Q: What is the target?

A: It is a phage integrase SAM-like domain-containing protein from Parabacteroides, possibly just one domain of it.

Q: The binder is an antibody Fv, with heavy (HC) and light (LC) chains each numbered sequentially.

Target: MDEKDLVEGIREYISLLQKEGRYSSAKSYQDAMNSFIRYSGTDRIPYTYINKDTLRRYEAYLLEKGCMRNTVSTYIRRLRCIY

Starting Fv: VH: EVQLVQSGAEVKKPGASVKVSCKASGYTFTDYLMYWVRQAPGQGLEWIGEISSYDGETNFNEKFKSRATLTVDTSTSTAYLELSSLRSEDTAVYYCARYDSEGYWGQGTLVTVSS VL: DIQMTQSPSSLSASVGDRVTITCKASQNIDFFLAWFQQKPGKAPKGLIYSASSLASGVPSRFSGSGSGTDFTLTISSLQPEDFATYYCQQTGFGTITFGQGTKVEIK

Where is the site?

A: It spans target helix residues, including R11, N34, R38, Y39 and Y49, and a loop running from G41 to P46. All structures and binding effects here, however plausible, are computed rather than measured.

Q: In the first round, which way does HC S101A shift affinity?

A: Neither way; predicted affinity is about the same. This CDR-H3 residue loses its side-chain hydrogen bond to target D43 but keeps the backbone one and still rests against target R44. The hydroxyl seems dispensable. The starting design stays.

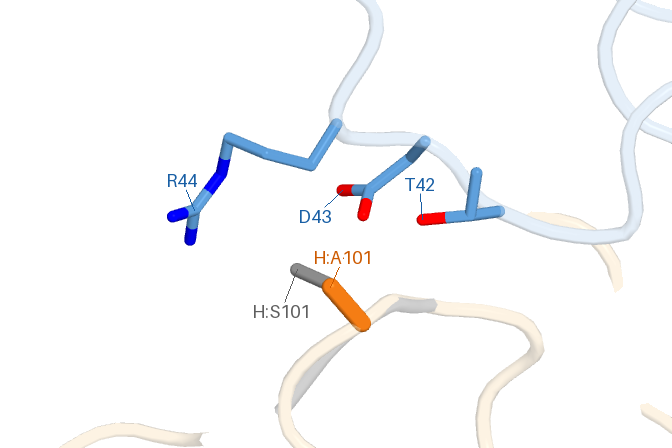
HC S101A beside target T42, D43 and R44, with the old side chain gray, the new orange and the target blue. Each close-up shows one of several predicted models, with close polar atoms joined by dashes; some don't hold up in repeat predictions, and the text doesn't count them.

Q: Does HC D31N with LC D30P/G92R improve binding, or is it a liability?

A: It's a predicted liability. Originally, HC D31 contacts target R11 and LC D30 forms a salt bridge with target R57. The variant cannot be placed reliably, but removing two acids and adding arginine may suit this arginine-rich site poorly.

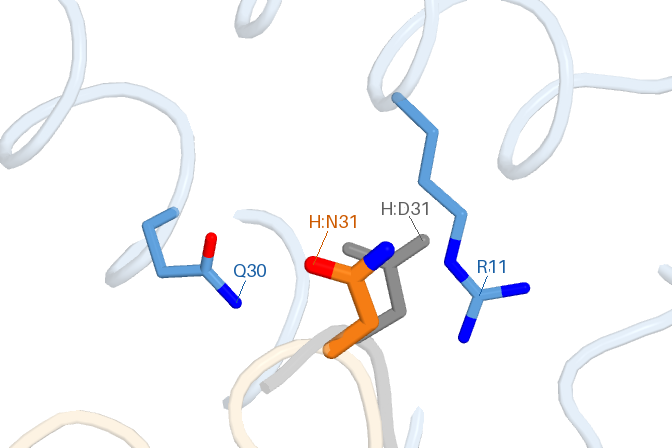
HC D31N with target R11 and Q30.

Q: Would HC Y32W be worth keeping?

A: Not especially; modelled binding barely changes, so it is left out. In CDR-H1, tryptophan gives up a hydrogen bond to target R11 while lying against both R11 and D43, apparently an even trade.

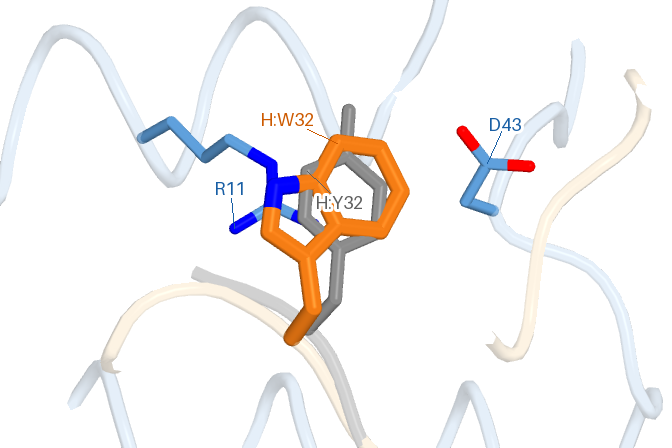
HC Y32W with target R11 and D43.

Q: Would skipping HC Y99K/S101A with LC T91H mean missing a better binder?

A: Yes, predicted binding is far better, making this the best design so far. In CDR-L3, LC H91 trades contact with target G41 for contact with T42 and a hydrogen bond to the S40 backbone. HC K99 keeps target G41 but loses I37, and HC A101 keeps its backbone bond to target D43. Elsewhere, HC Y32 gains a hydrogen bond to target D43, and HC Y54 bonds to target K27 and D31. This round alone cannot divide the credit.

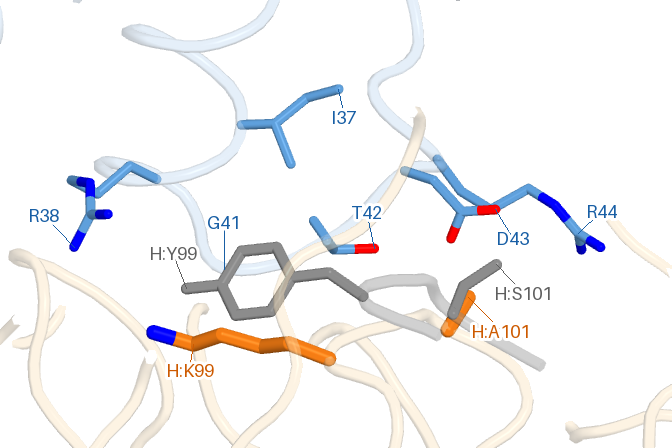
HC Y99K/S101A with target I37, R38 and G41 through R44.

Q: Does HC A101M with LC G94K improve recognition?

A: No, predicted recognition is far worse, with no dependable bound structure. HC A101 and LC G94 bond through their backbones to target D43 and R38, respectively. Long side chains may obstruct such close approaches.

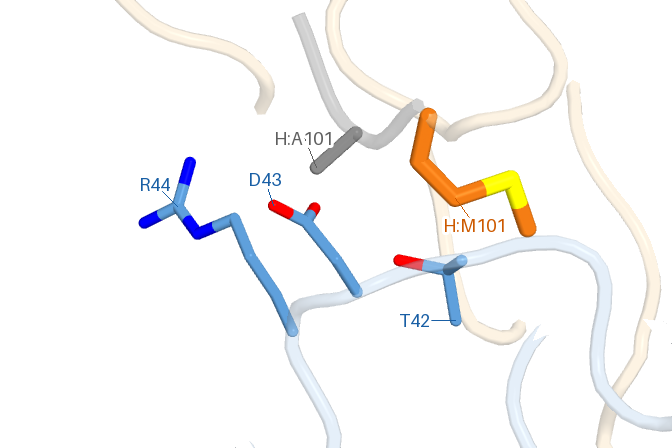
HC A101M with target T42, D43 and R44.

Q: Any binding penalty or bonus from LC Y49H/S50L/G92R?

A: A large predicted penalty. Framework residue LC Y49 lies against target R44 and hydrogen-bonds to it, while LC S50 and G92 only graze the target. Losing that tyrosine or crowding the small positions could hurt, but the new contacts are too uncertain to tell.

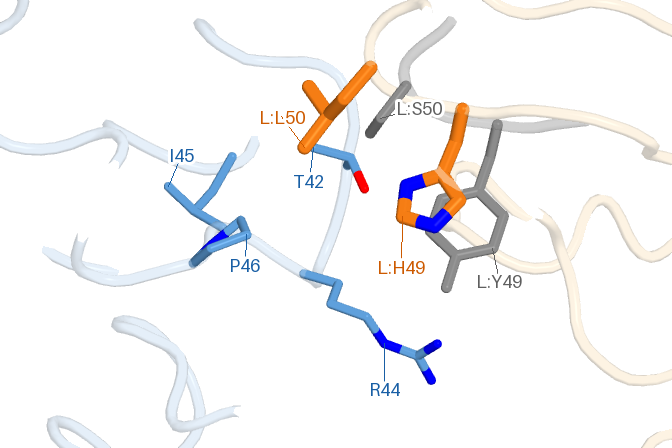
LC Y49H/S50L with target T42, R44, I45 and P46.

Q: Which way does affinity move with HC D55S and LC D30E/G92D?

A: Sharply downward, in the prediction. Beforehand, HC D55 bonds to target N34, and LC D30 to target Y49 and R57. No trustworthy arrangement emerges afterward. Altered reach might spoil those bonds, or a charge at LC 92 might fit poorly beside target Y39.

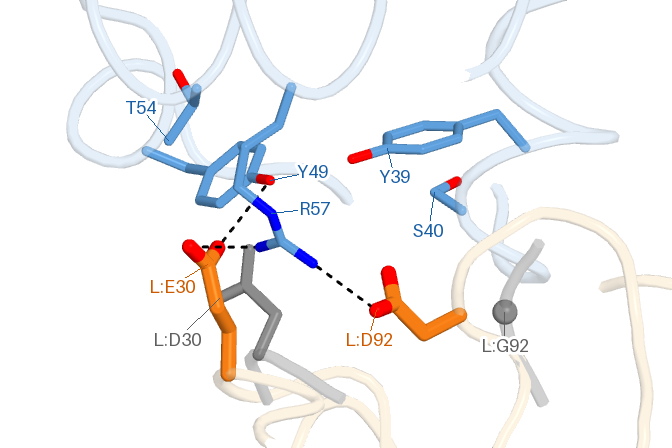
LC D30E/G92D with target Y39, S40, Y49, T54 and R57.

Q: Is HC S52R/E57S with LC F32L a help or a liability?

A: A serious predicted liability, leaving the binding geometry unresolved. The changes put at risk HC S52's hydrogen bond to target N34, HC E57's salt bridge to target R38, and LC F32's aromatic packing against target Y39 and Y49. Any of these could matter.

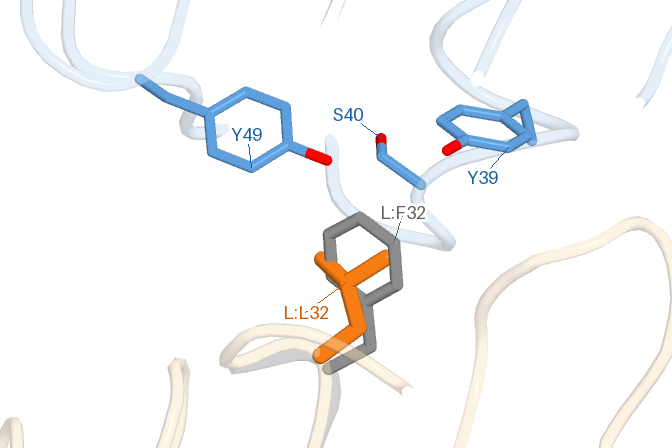
LC F32L with target Y39, S40 and Y49.

Q: If HC D31R were adopted, would it earn its place?

A: Not especially; computed binding is about level, so aspartate stays. Arginine replaces the salt bridge to target R11 with neighbouring positive charges, yet still touches R11 and bonds to it through the backbone. HC S52 also loses its bond to target N34. The salt bridge appears nonessential.

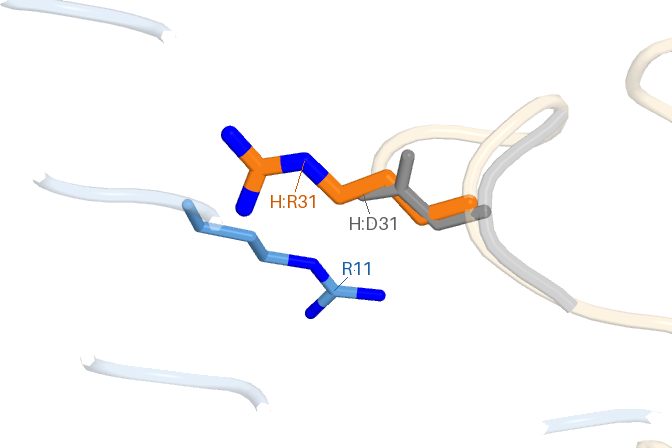
HC D31R with target R11.

Q: Would passing over HC Y32H/D55Y with LC F93Q cost me a better binder?

A: No, predicted binding falls steeply. HC H32 loses the hydrogen bond to target D43, and LC Q93 keeps its backbone bond to target Y39 but loses Y61. HC Y55 bonds to target D31 instead of N34, while HC S52 and Y54 lose their hydrogen bonds, suggesting a disturbed CDR-H2.

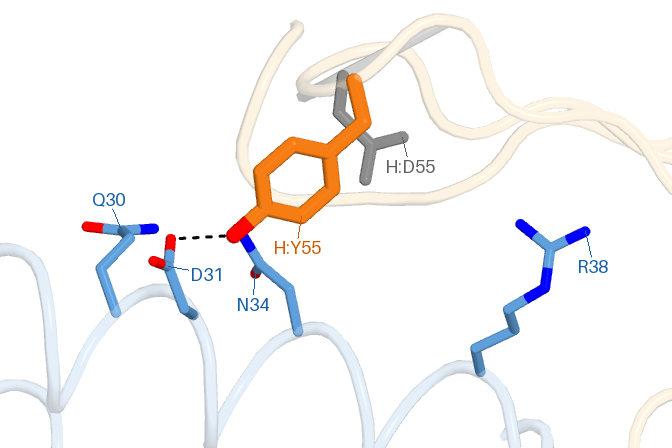
HC D55Y with target Q30, D31, N34 and R38.

Q: Does the reversion LC H91T give better recognition?

A: No, modelled recognition worsens. Threonine still bonds to the target S40 backbone but sits against G41 instead of T42. This isolates histidine as a contributor, perhaps because its ring fills the space beside the loop better.

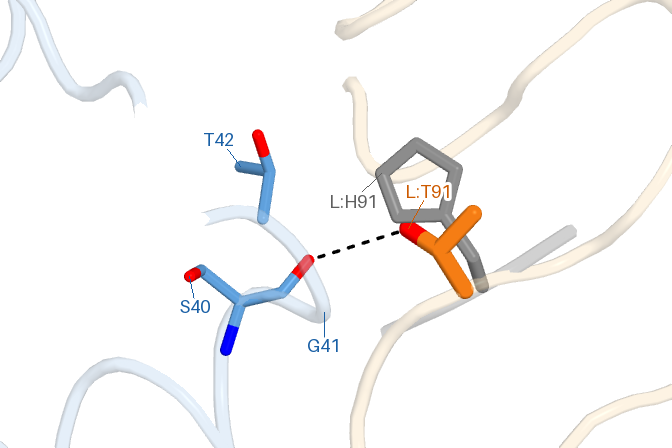
LC H91T with target S40, G41 and T42.

Q: Any penalty or bonus from HC Y32H alone?

A: Neither is predicted, and tyrosine stays. Histidine touches target D43 without the hydrogen bond, so that bond seems optional. The earlier loss involving this change probably arises from its companions or the combination.

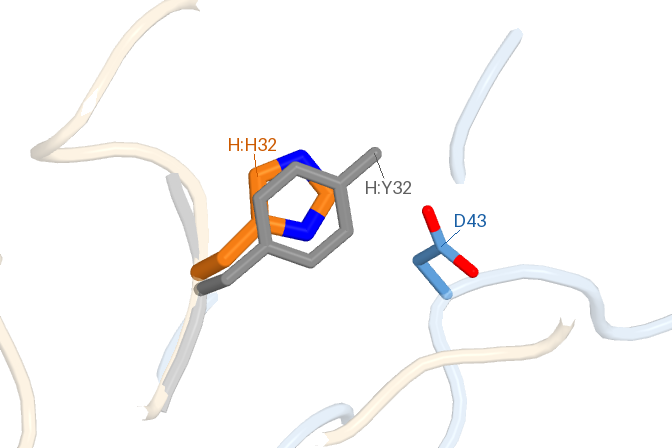
HC Y32H with target D43.

Q: In which direction does HC I51Y/Y54R take affinity?

A: Downward; predicted affinity drops. HC 51 makes no lasting target contact either way. HC Y54 bonds to target K27 and D31 and lies along their helix, whereas arginine only brushes it. HC D31 and S52 lose contacts too. Arginine may fit poorly near positive target K27, though HC Y51 could also distort CDR-H2.

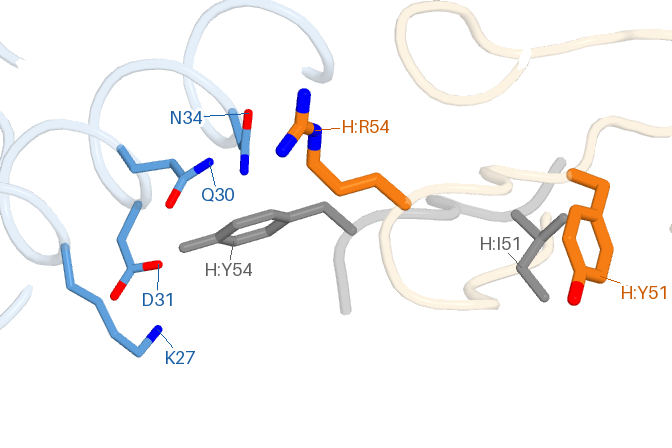
HC I51Y/Y54R with target K27, Q30, D31 and N34.

Q: Does HC D100S help binding or hinder it?

A: It helps in the prediction, and joins the best design so far. Both residues only skim the target loop, but LC H91 gains a hydrogen bond to the target G41 backbone. Removing a negative charge near target D43 may let the loop settle closer.

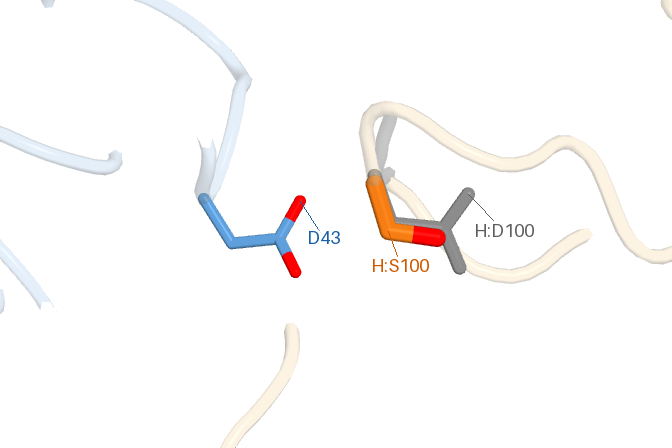
HC D100S with target D43.

Q: Would HC L33F with LC F31M be worth adopting?

A: Yes, predicted binding improves, and both carry forward. In CDR-H1, phenylalanine presses against target N34, I37 and R38, which leucine scarcely reaches. LC M31 preserves contact with target Y49, and HC E102 gains a salt bridge to target R44. Fuller helix packing is a plausible cause, though neither change is tested alone.

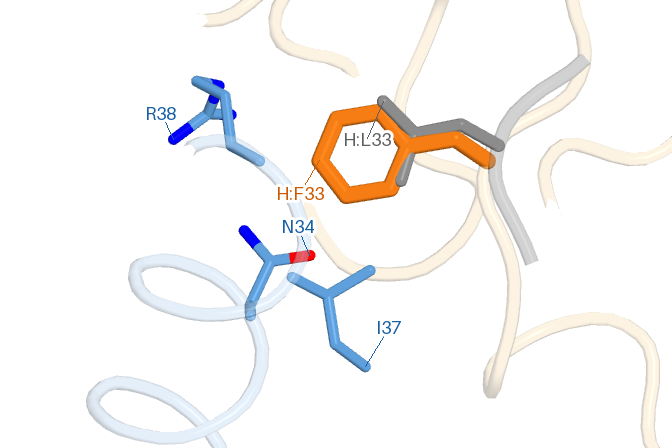
HC L33F with target N34, I37 and R38.

Q: Would leaving out HC K99R with LC D30Y mean missing an improvement?

A: No, expected binding declines. HC R99 adds a bond to the target R38 backbone, and LC Y30 bonds to target D53. But LC D30's salt bridge to target R57 and hydrogen bond to target Y49 disappear, as do HC E102's bridge and LC F93's contact with target Y61. The losses seem to outweigh the gains.

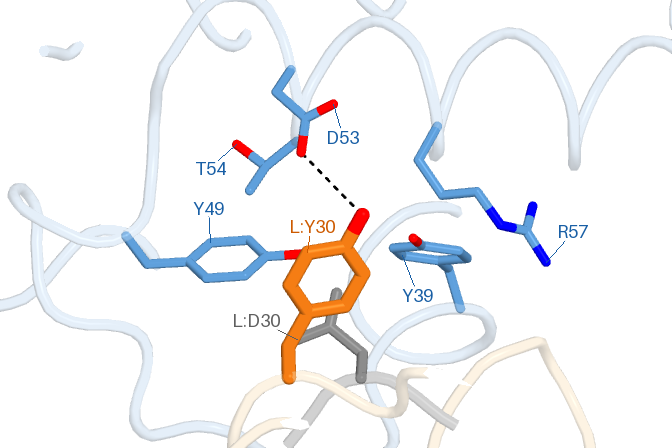
LC D30Y with target Y39, Y49, D53, T54 and R57.

Q: Does HC E57D with LC L33V/G92M improve recognition?

A: Yes, predicted recognition improves, and all three are kept. LC M92 settles against target Y39, which glycine hardly touches. The shorter HC D57 retains its salt bridge to target R38 and adds a backbone hydrogen bond, while HC E50 replaces HC D55 as another R38 partner. LC V33 has no stable target contact. LC M31 gains target P46, LC F32 shifts from target Y39 to T42, and HC E102 loses its bridge. No single change can claim the gain.

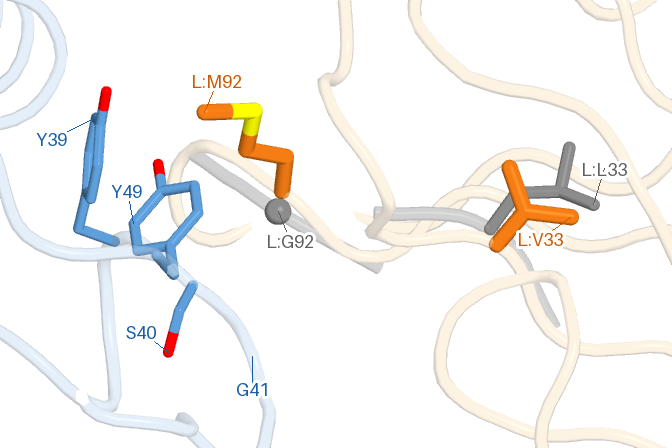
LC L33V/G92M with target Y39, S40, G41 and Y49.

Q: Which design is best overall?

A: The one carrying HC L33F/E57D/Y99K/D100S/S101A and LC F31M/L33V/T91H/G92M. It has a confidently modelled interface and is predicted to bind far better than the start.

Final Fv: VH: EVQLVQSGAEVKKPGASVKVSCKASGYTFTDYFMYWVRQAPGQGLEWIGEISSYDGDTNFNEKFKSRATLTVDTSTSTAYLELSSLRSEDTAVYYCARKSAEGYWGQGTLVTVSS VL: DIQMTQSPSSLSASVGDRVTITCKASQNIDMFVAWFQQKPGKAPKGLIYSASSLASGVPSRFSGSGSGTDFTLTISSLQPEDFATYYCQQHMFGTITFGQGTKVEIK

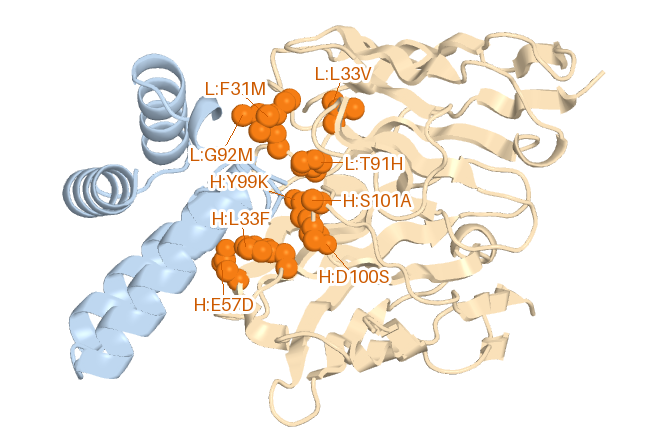
The final complex, with the target pale blue, the binder pale orange and changed side chains as orange spheres.

Q: What does this target want from a binder?

A: The predictions favor acids at HC 50 and 57 facing target R38, and aspartate at LC 30 facing target R57. They favor aromatics at HC 33 and 54 along the helix around target N34, and hydrophobic side chains at LC 31, 32, 92 and 93 over target Y39, Y49 and Y61. These preferences are inferred from grouped changes. The clearest single-change evidence lies at the target loop, where histidine beats threonine at LC 91 and serine beats aspartate at HC 100.

HC 31 and 32 tolerate the replacements tried alone. Grouped changes argue, less firmly, against a charge at LC 92, arginine at HC 52 or 54, and long side chains at HC 101 or LC 94, where small residues bond to the target through their backbones.